Substitutions in a minibinder for a bacteriophage protein

The target is a bacteriophage protein from Enterobacteriaceae, possibly a single domain of it. Its site is a helical face bordered by strands and loops.

Target sequence: MYGGSPADIAAAIWRKAPPGIDMNGDTTFTVADKEYDPPYPEYVITWQTLKPVSLHVSVTLKKSDYLPSDITQQVQQSVLSAFNGTDGGLRARVASVVSAGRYYAGVYKTDPENIDILGLTVSRDGSSWTTAVTFGIDEIPVLDVSNIGVKLQEA

Starting binder, 65 residues: SNRKERPIDFLAAALPGGTPELEEEMRELAEQIDDMDDLLELAAEVDEFPDMAAFIADLRRKLAQ

The target's helix presents Ala100, Gly101, Tyr104, Ala105 and Tyr108, with Val97, Ser99, Asp116, Ile117, Leu118 and Thr131 nearby. The binder meets them with helices 1 and 3. Every structure and binding outcome here is computed, not measured. Each trial modifies the current lead, initially the starting binder.

Trial 1. Q: True or false: A13V + A14S + M36H changes predicted binding very little. A: False; it deteriorates sharply. Binder Ala13 and Ala14 sit by target Thr131, and binder Met36 rests against target Tyr108. The variant has no reliable pose. Added bulk or polarity could be responsible, but no substitution is isolated.

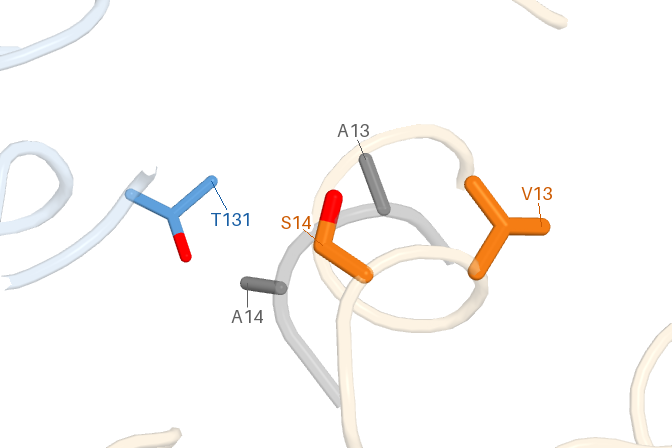
A13V and A14S near target Thr131, overlaid on the earlier pose, with old side chains gray, new ones orange and target residues blue. Each close-up shows one of several predicted models, with close polar atoms joined by dashes; only those that persist from model to model count as bonds in the text.

Trial 2. Q: Does L40V + D47T improve predicted binding? A: No, it stays about the same, and the lead stands. In binder helix 3, Val40 keeps leucine's contacts with target Tyr104, Ala105 and Tyr108, while Thr47 keeps target Ser99 but loses Val97. Binder Glu41 replaces Asp37 in a salt bridge to target Lys109. Gains and losses may cancel.

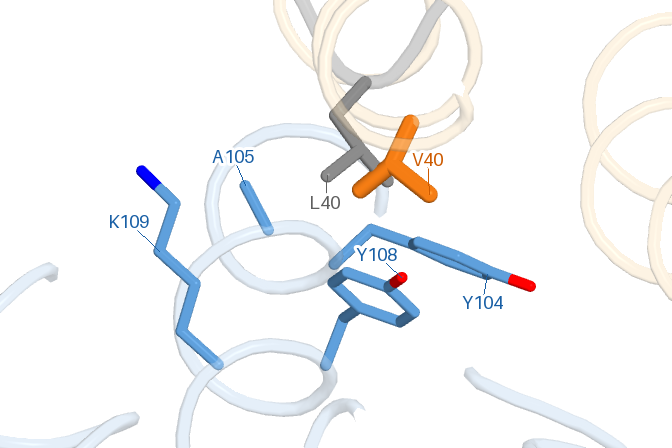
L40V with target Tyr104, Ala105, Tyr108 and Lys109.

Trial 3. Q: Would the D47Y variant be expected to bind more weakly or more strongly than the current lead? A: Much more weakly, most likely. Binder Asp47 lies against target Val97 and Ser99; with tyrosine, the binder cannot be placed reliably. This strand surface probably lacks room for a ring.

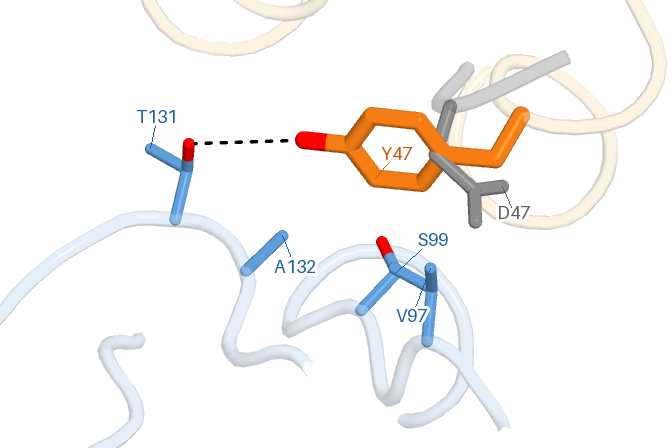
D47Y with target Val97, Ser99, Thr131 and Ala132.

Trial 4. Q: Would A13H + D37Y be predicted to mature affinity? A: No, it erodes predicted affinity severely. Binder Ala13 only grazes target Thr131, and binder Asp37 pairs with target Lys109. Both become rings, the negative charge goes, and no dependable pose remains. Either could be the cause.

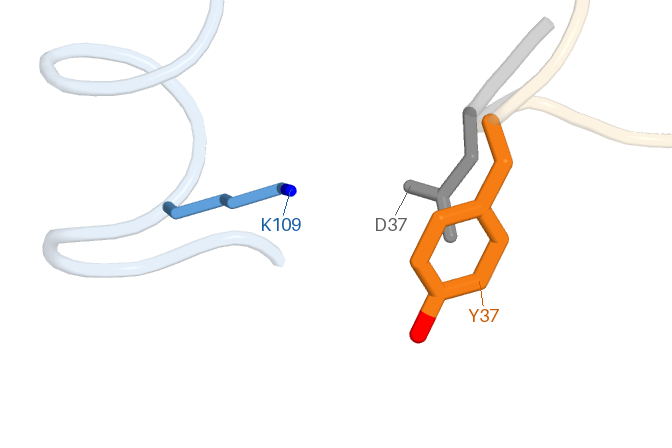
D37Y near target Lys109, overlaid on the earlier pose.

Trial 5. Q: Would R3A + L40R strengthen the modelled grip? A: No, it weakens it greatly, leaving the pose uncertain. Binder Arg3 hydrogen-bonds to target Tyr108 and the Pro112 backbone, which alanine's side chain cannot do. L40R also brings charge to the greasy patch of target Tyr104, Ala105 and Tyr108. Both are plausible costs.

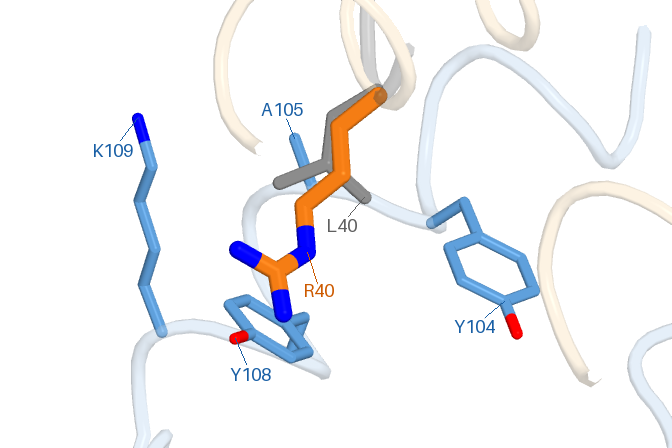
L40R near target Tyr104, Ala105 and Tyr108, overlaid on the earlier pose.

Trial 6. Q: Does A44M hurt predicted binding? A: Yes, badly. Binder Ala44, in helix 3, just brushes target Gly101 and Arg102, and methionine yields no trustworthy pose. The light contact may mark a narrow gap between helices with no room to fill.

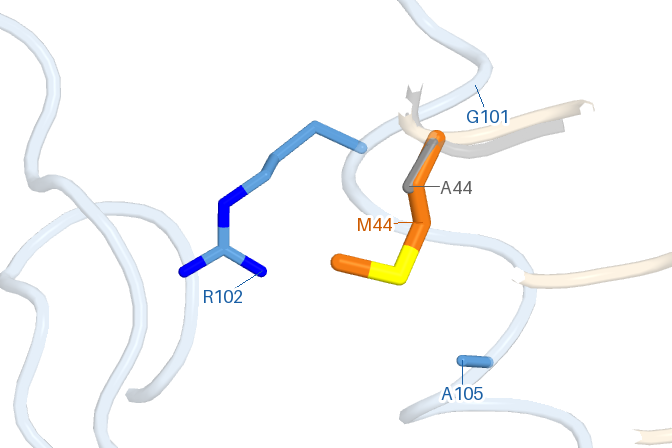
A44M with target Gly101, Arg102 and Ala105.

Trial 7. Q: True or false: R6L + V46Y leaves predicted binding nearly unchanged. A: False; it falls steeply. Binder Arg6 forms a salt bridge with target Asp116 and lies along Ile117 and Leu118; binder Val46 skims target Ser99. Leucine offers no polar group and tyrosine adds bulk, but without a credible pose their effects cannot be separated.

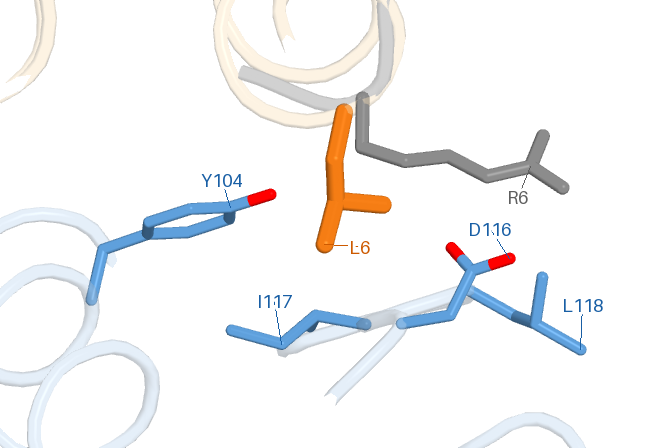
R6L near target Asp116, Ile117 and Leu118, overlaid on the earlier pose.

Trial 8. Q: Does F10Y improve predicted binding? A: No, it is far worse. Binder Phe10, in helix 1, nestles against target Ala100, Gly101, Tyr104 and Thr131. Tyrosine keeps these contacts and hydrogen-bonds to the Gly101 backbone, but the binder's salt bridges to target Asp116 and Lys109 disappear. Accommodating the hydroxyl may disturb the wider fit.

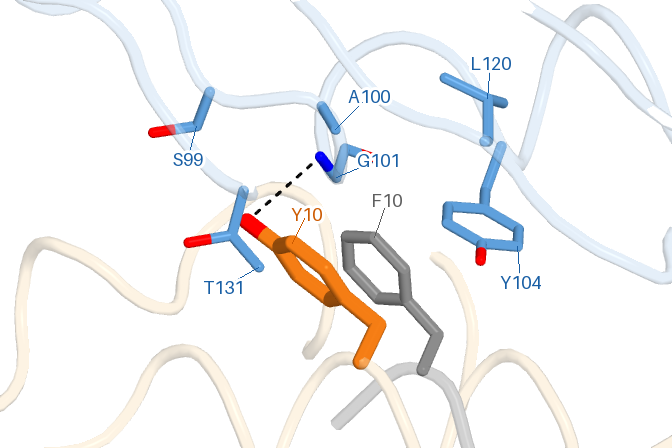
F10Y with target Ala100, Gly101, Tyr104 and Thr131.

Trial 9. Q: Would F10Q be expected to bind more weakly or more strongly? A: Far more weakly, most likely. Glutamine replaces the binder's ring beside target Ala100 and Tyr104 with a flexible amide, and no convincing pose emerges. This spot appears to favor a broad nonpolar surface.

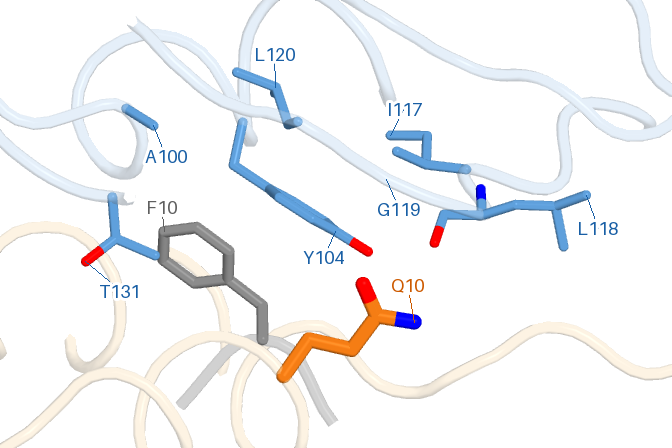
F10Q near target Ala100, Tyr104 and Thr131, overlaid on the earlier pose.

Trial 10. Q: Would M36F count as affinity-maturing in the predictions? A: Yes, predicted affinity rises, and this becomes the current lead. Binder Phe36 contacts target Tyr108 as methionine did, and a rigid ring may complement that aromatic surface better. The gain comes despite losing binder Asp37's salt bridge to target Lys109.

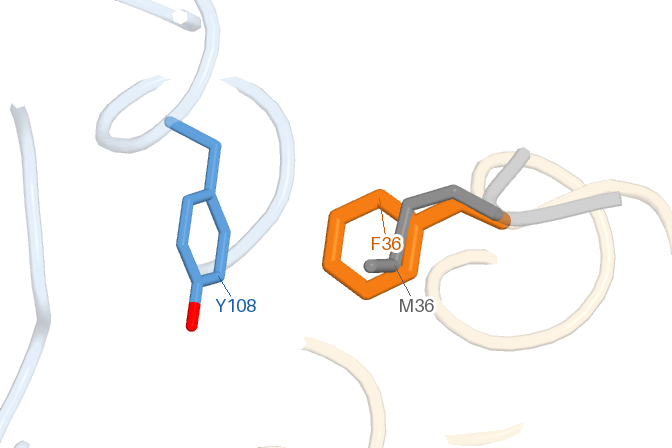
M36F with target Tyr108.

Trial 11. Q: Would R6D + A14L + L40M tighten the predicted grip? A: No, it loosens drastically, with no reliable pose. Binder residue 6 turns negative beside target Asp116, inviting repulsion. Binder residue 14 grows beside target Thr131, and residue 40 becomes more flexible against target Ala105 and Tyr108. Their individual effects are unknown.

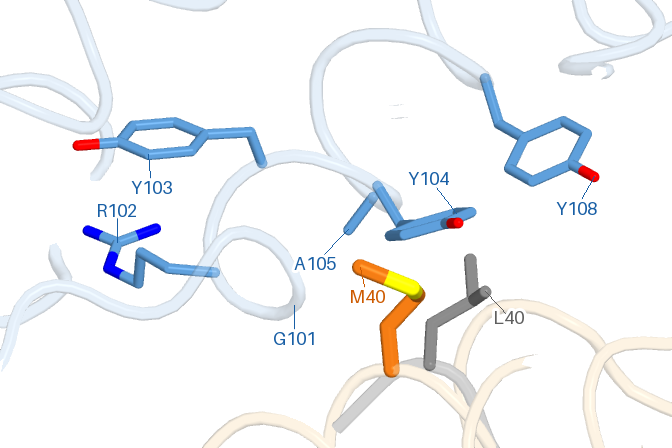
L40M near target Tyr104, Ala105 and Tyr108, overlaid on the earlier pose.

Trial 12. Q: Does A44I hurt modelled binding? A: Yes, severely. Branched isoleucine replaces the binder's alanine facing target Gly101 and Arg102, and the pose becomes uncertain. Together with A44M, this suggests that the gap needs a small residue.

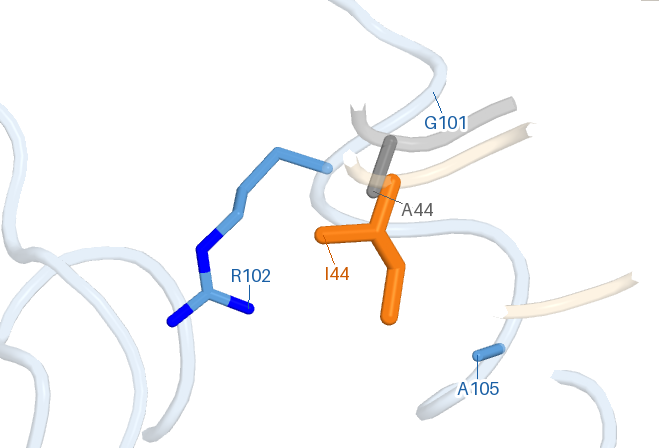
A44I with target Gly101, Arg102 and Ala105.

Trial 13. Q: True or false: R6Q + P7L changes predicted binding very little. A: False; it improves, and both substitutions are carried forward. Binder Gln6 gives up the salt bridge to target Asp116, but hydrogen-bonds to Tyr104 and contacts Tyr104, Ile117 and Leu118. Binder Pro7 only grazed target Tyr108 in the current lead, whereas Leu7 leans on Tyr104. Enclosing that tyrosine probably helps, though neither substitution is tested alone.

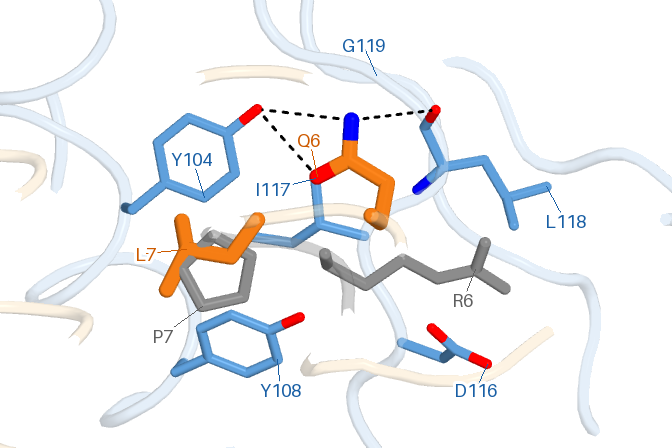
R6Q + P7L with target Tyr104, Tyr108, Asp116, Ile117 and Leu118.

Trial 14. Q: Does E31R + D47E + D58A improve predicted binding? A: Yes, it goes up, and all three join the current lead. Binder Glu47 keeps the contact with target Val97 but loses aspartate's hydrogen bond to Ser99. Binder residues 31 and 58, in helices 2 and 4, make no lasting target contact before or after. The contacts do not explain the gain.

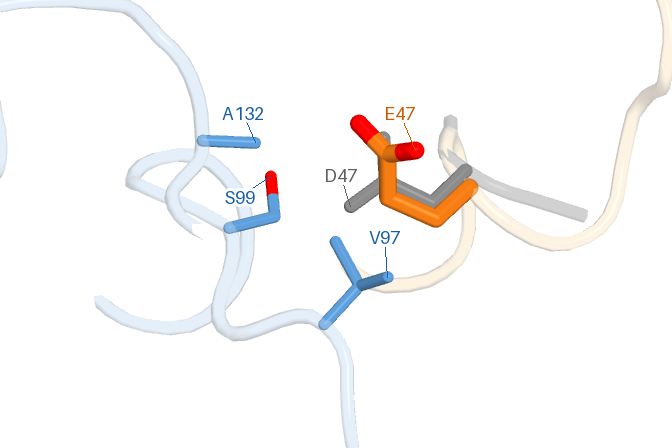
D47E with target Val97, Ser99 and Ala132.

Trial 15. Q: Would F10M be expected to bind more weakly or more strongly? A: Considerably more weakly, most likely. Binder Met10 still meets target Ala100, Gly101 and Tyr104 but misses Thr131, which binder Ala13 now contacts. Binder Gln6 also loses target Ile117. Being nonpolar seems insufficient at position 10; phenylalanine's shape probably matters too.

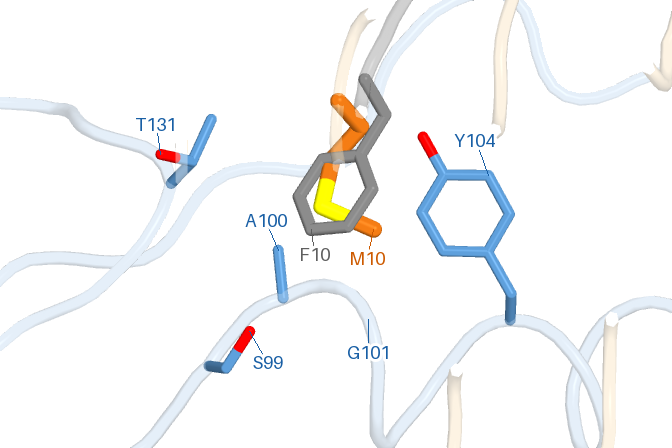
F10M with target Ala100, Gly101, Tyr104 and Thr131.

Trial 16. Q: Would R3E + A14Q be predicted to mature affinity? A: No, predicted affinity drops sharply. Binder Glu3 hydrogen-bonds to target Tyr108 but lacks arginine's bonds to the Pro112 and Ile115 backbones. Binder Gln14 replaces alanine's simple contact with target Thr131 with hydrogen bonds to Ser99 and the Gly101 and Thr131 backbones. The pose shifts and binder Gln6 leaves target Tyr104, so the new bonds apparently fail to compensate.

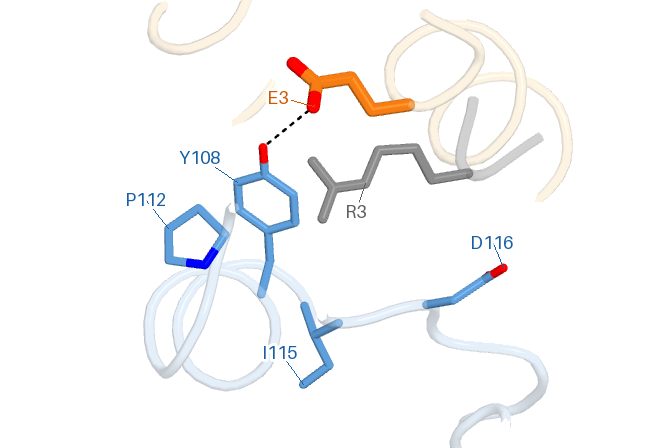
R3E with target Tyr108, Pro112, Ile115 and Asp116.

Trial 17. Q: Would F36Y + A43Q + E47D strengthen the modelled grip? A: No, it weakens it greatly. The binder adopts a different pose: residue 36 leaves target Tyr108 and grazes Gly4, residue 43 moves from beside Gly101 and Arg102 to Gly3, Gly4 and Ile9, and residue 47 trades Val97 for Gln48. Earlier leads tolerated Asp47, so the added hydroxyl or larger residue 43 seems the likelier cause.

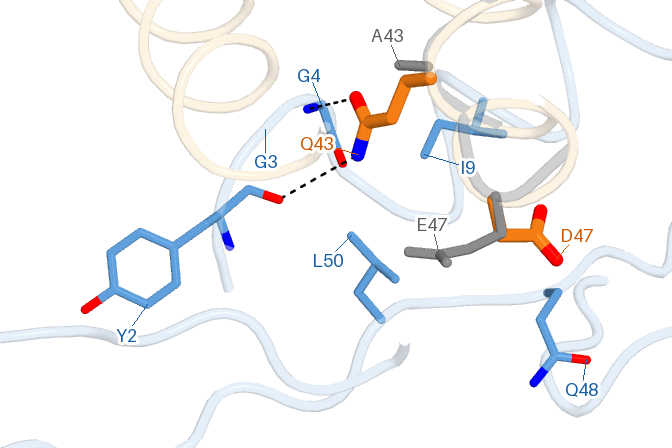
A43Q and E47D with target Gly3, Gly4, Ile9 and Gln48, the old binder overlaid on the new pose.

The best design comes from trial 14 and carries R6Q + P7L + E31R + M36F + D47E + D58A. It is predicted to bind far better than the start, with a confidently modelled interface.

Final binder: SNRKEQLIDFLAAALPGGTPELEEEMRELARQIDDFDDLLELAAEVEEFPDMAAFIAALRRKLAQ

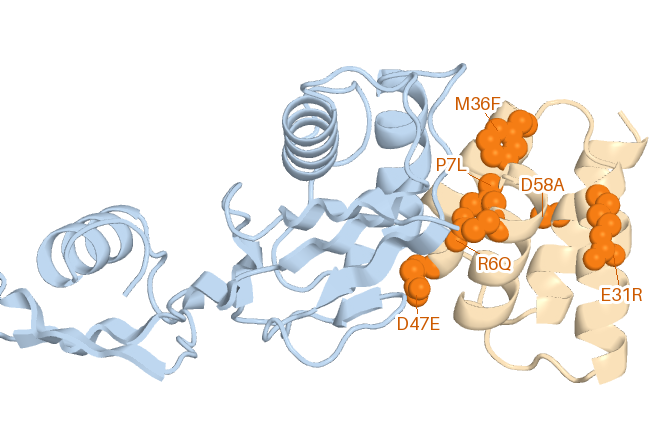
The final complex, with the target pale blue, the binder pale orange and side chains that differ from the start as orange spheres.

The predictions favor a binder that surrounds target Tyr104 and Tyr108 with mostly nonpolar side chains: phenylalanine at binder positions 10 and 36, and leucine at 7 and 40, though Val40 is tolerated alongside Thr47. The favored polar partners are binder Gln6 for target Tyr104 and binder Arg3 for the target's loop backbone, both judged only in combinations. Binder position 47, beside target Val97, accepts aspartate or glutamate. The salt bridges to target Asp116 and Lys109 appear dispensable.

The predictions argue against replacing binder Phe10, enlarging Ala44 or putting tyrosine at 47. Less certainly, they favor keeping binder positions 13, 14 and 43 small and avoiding charge at 40. Extra hydrogen bonds are not expected to help when they disturb the close fit along the target's helix.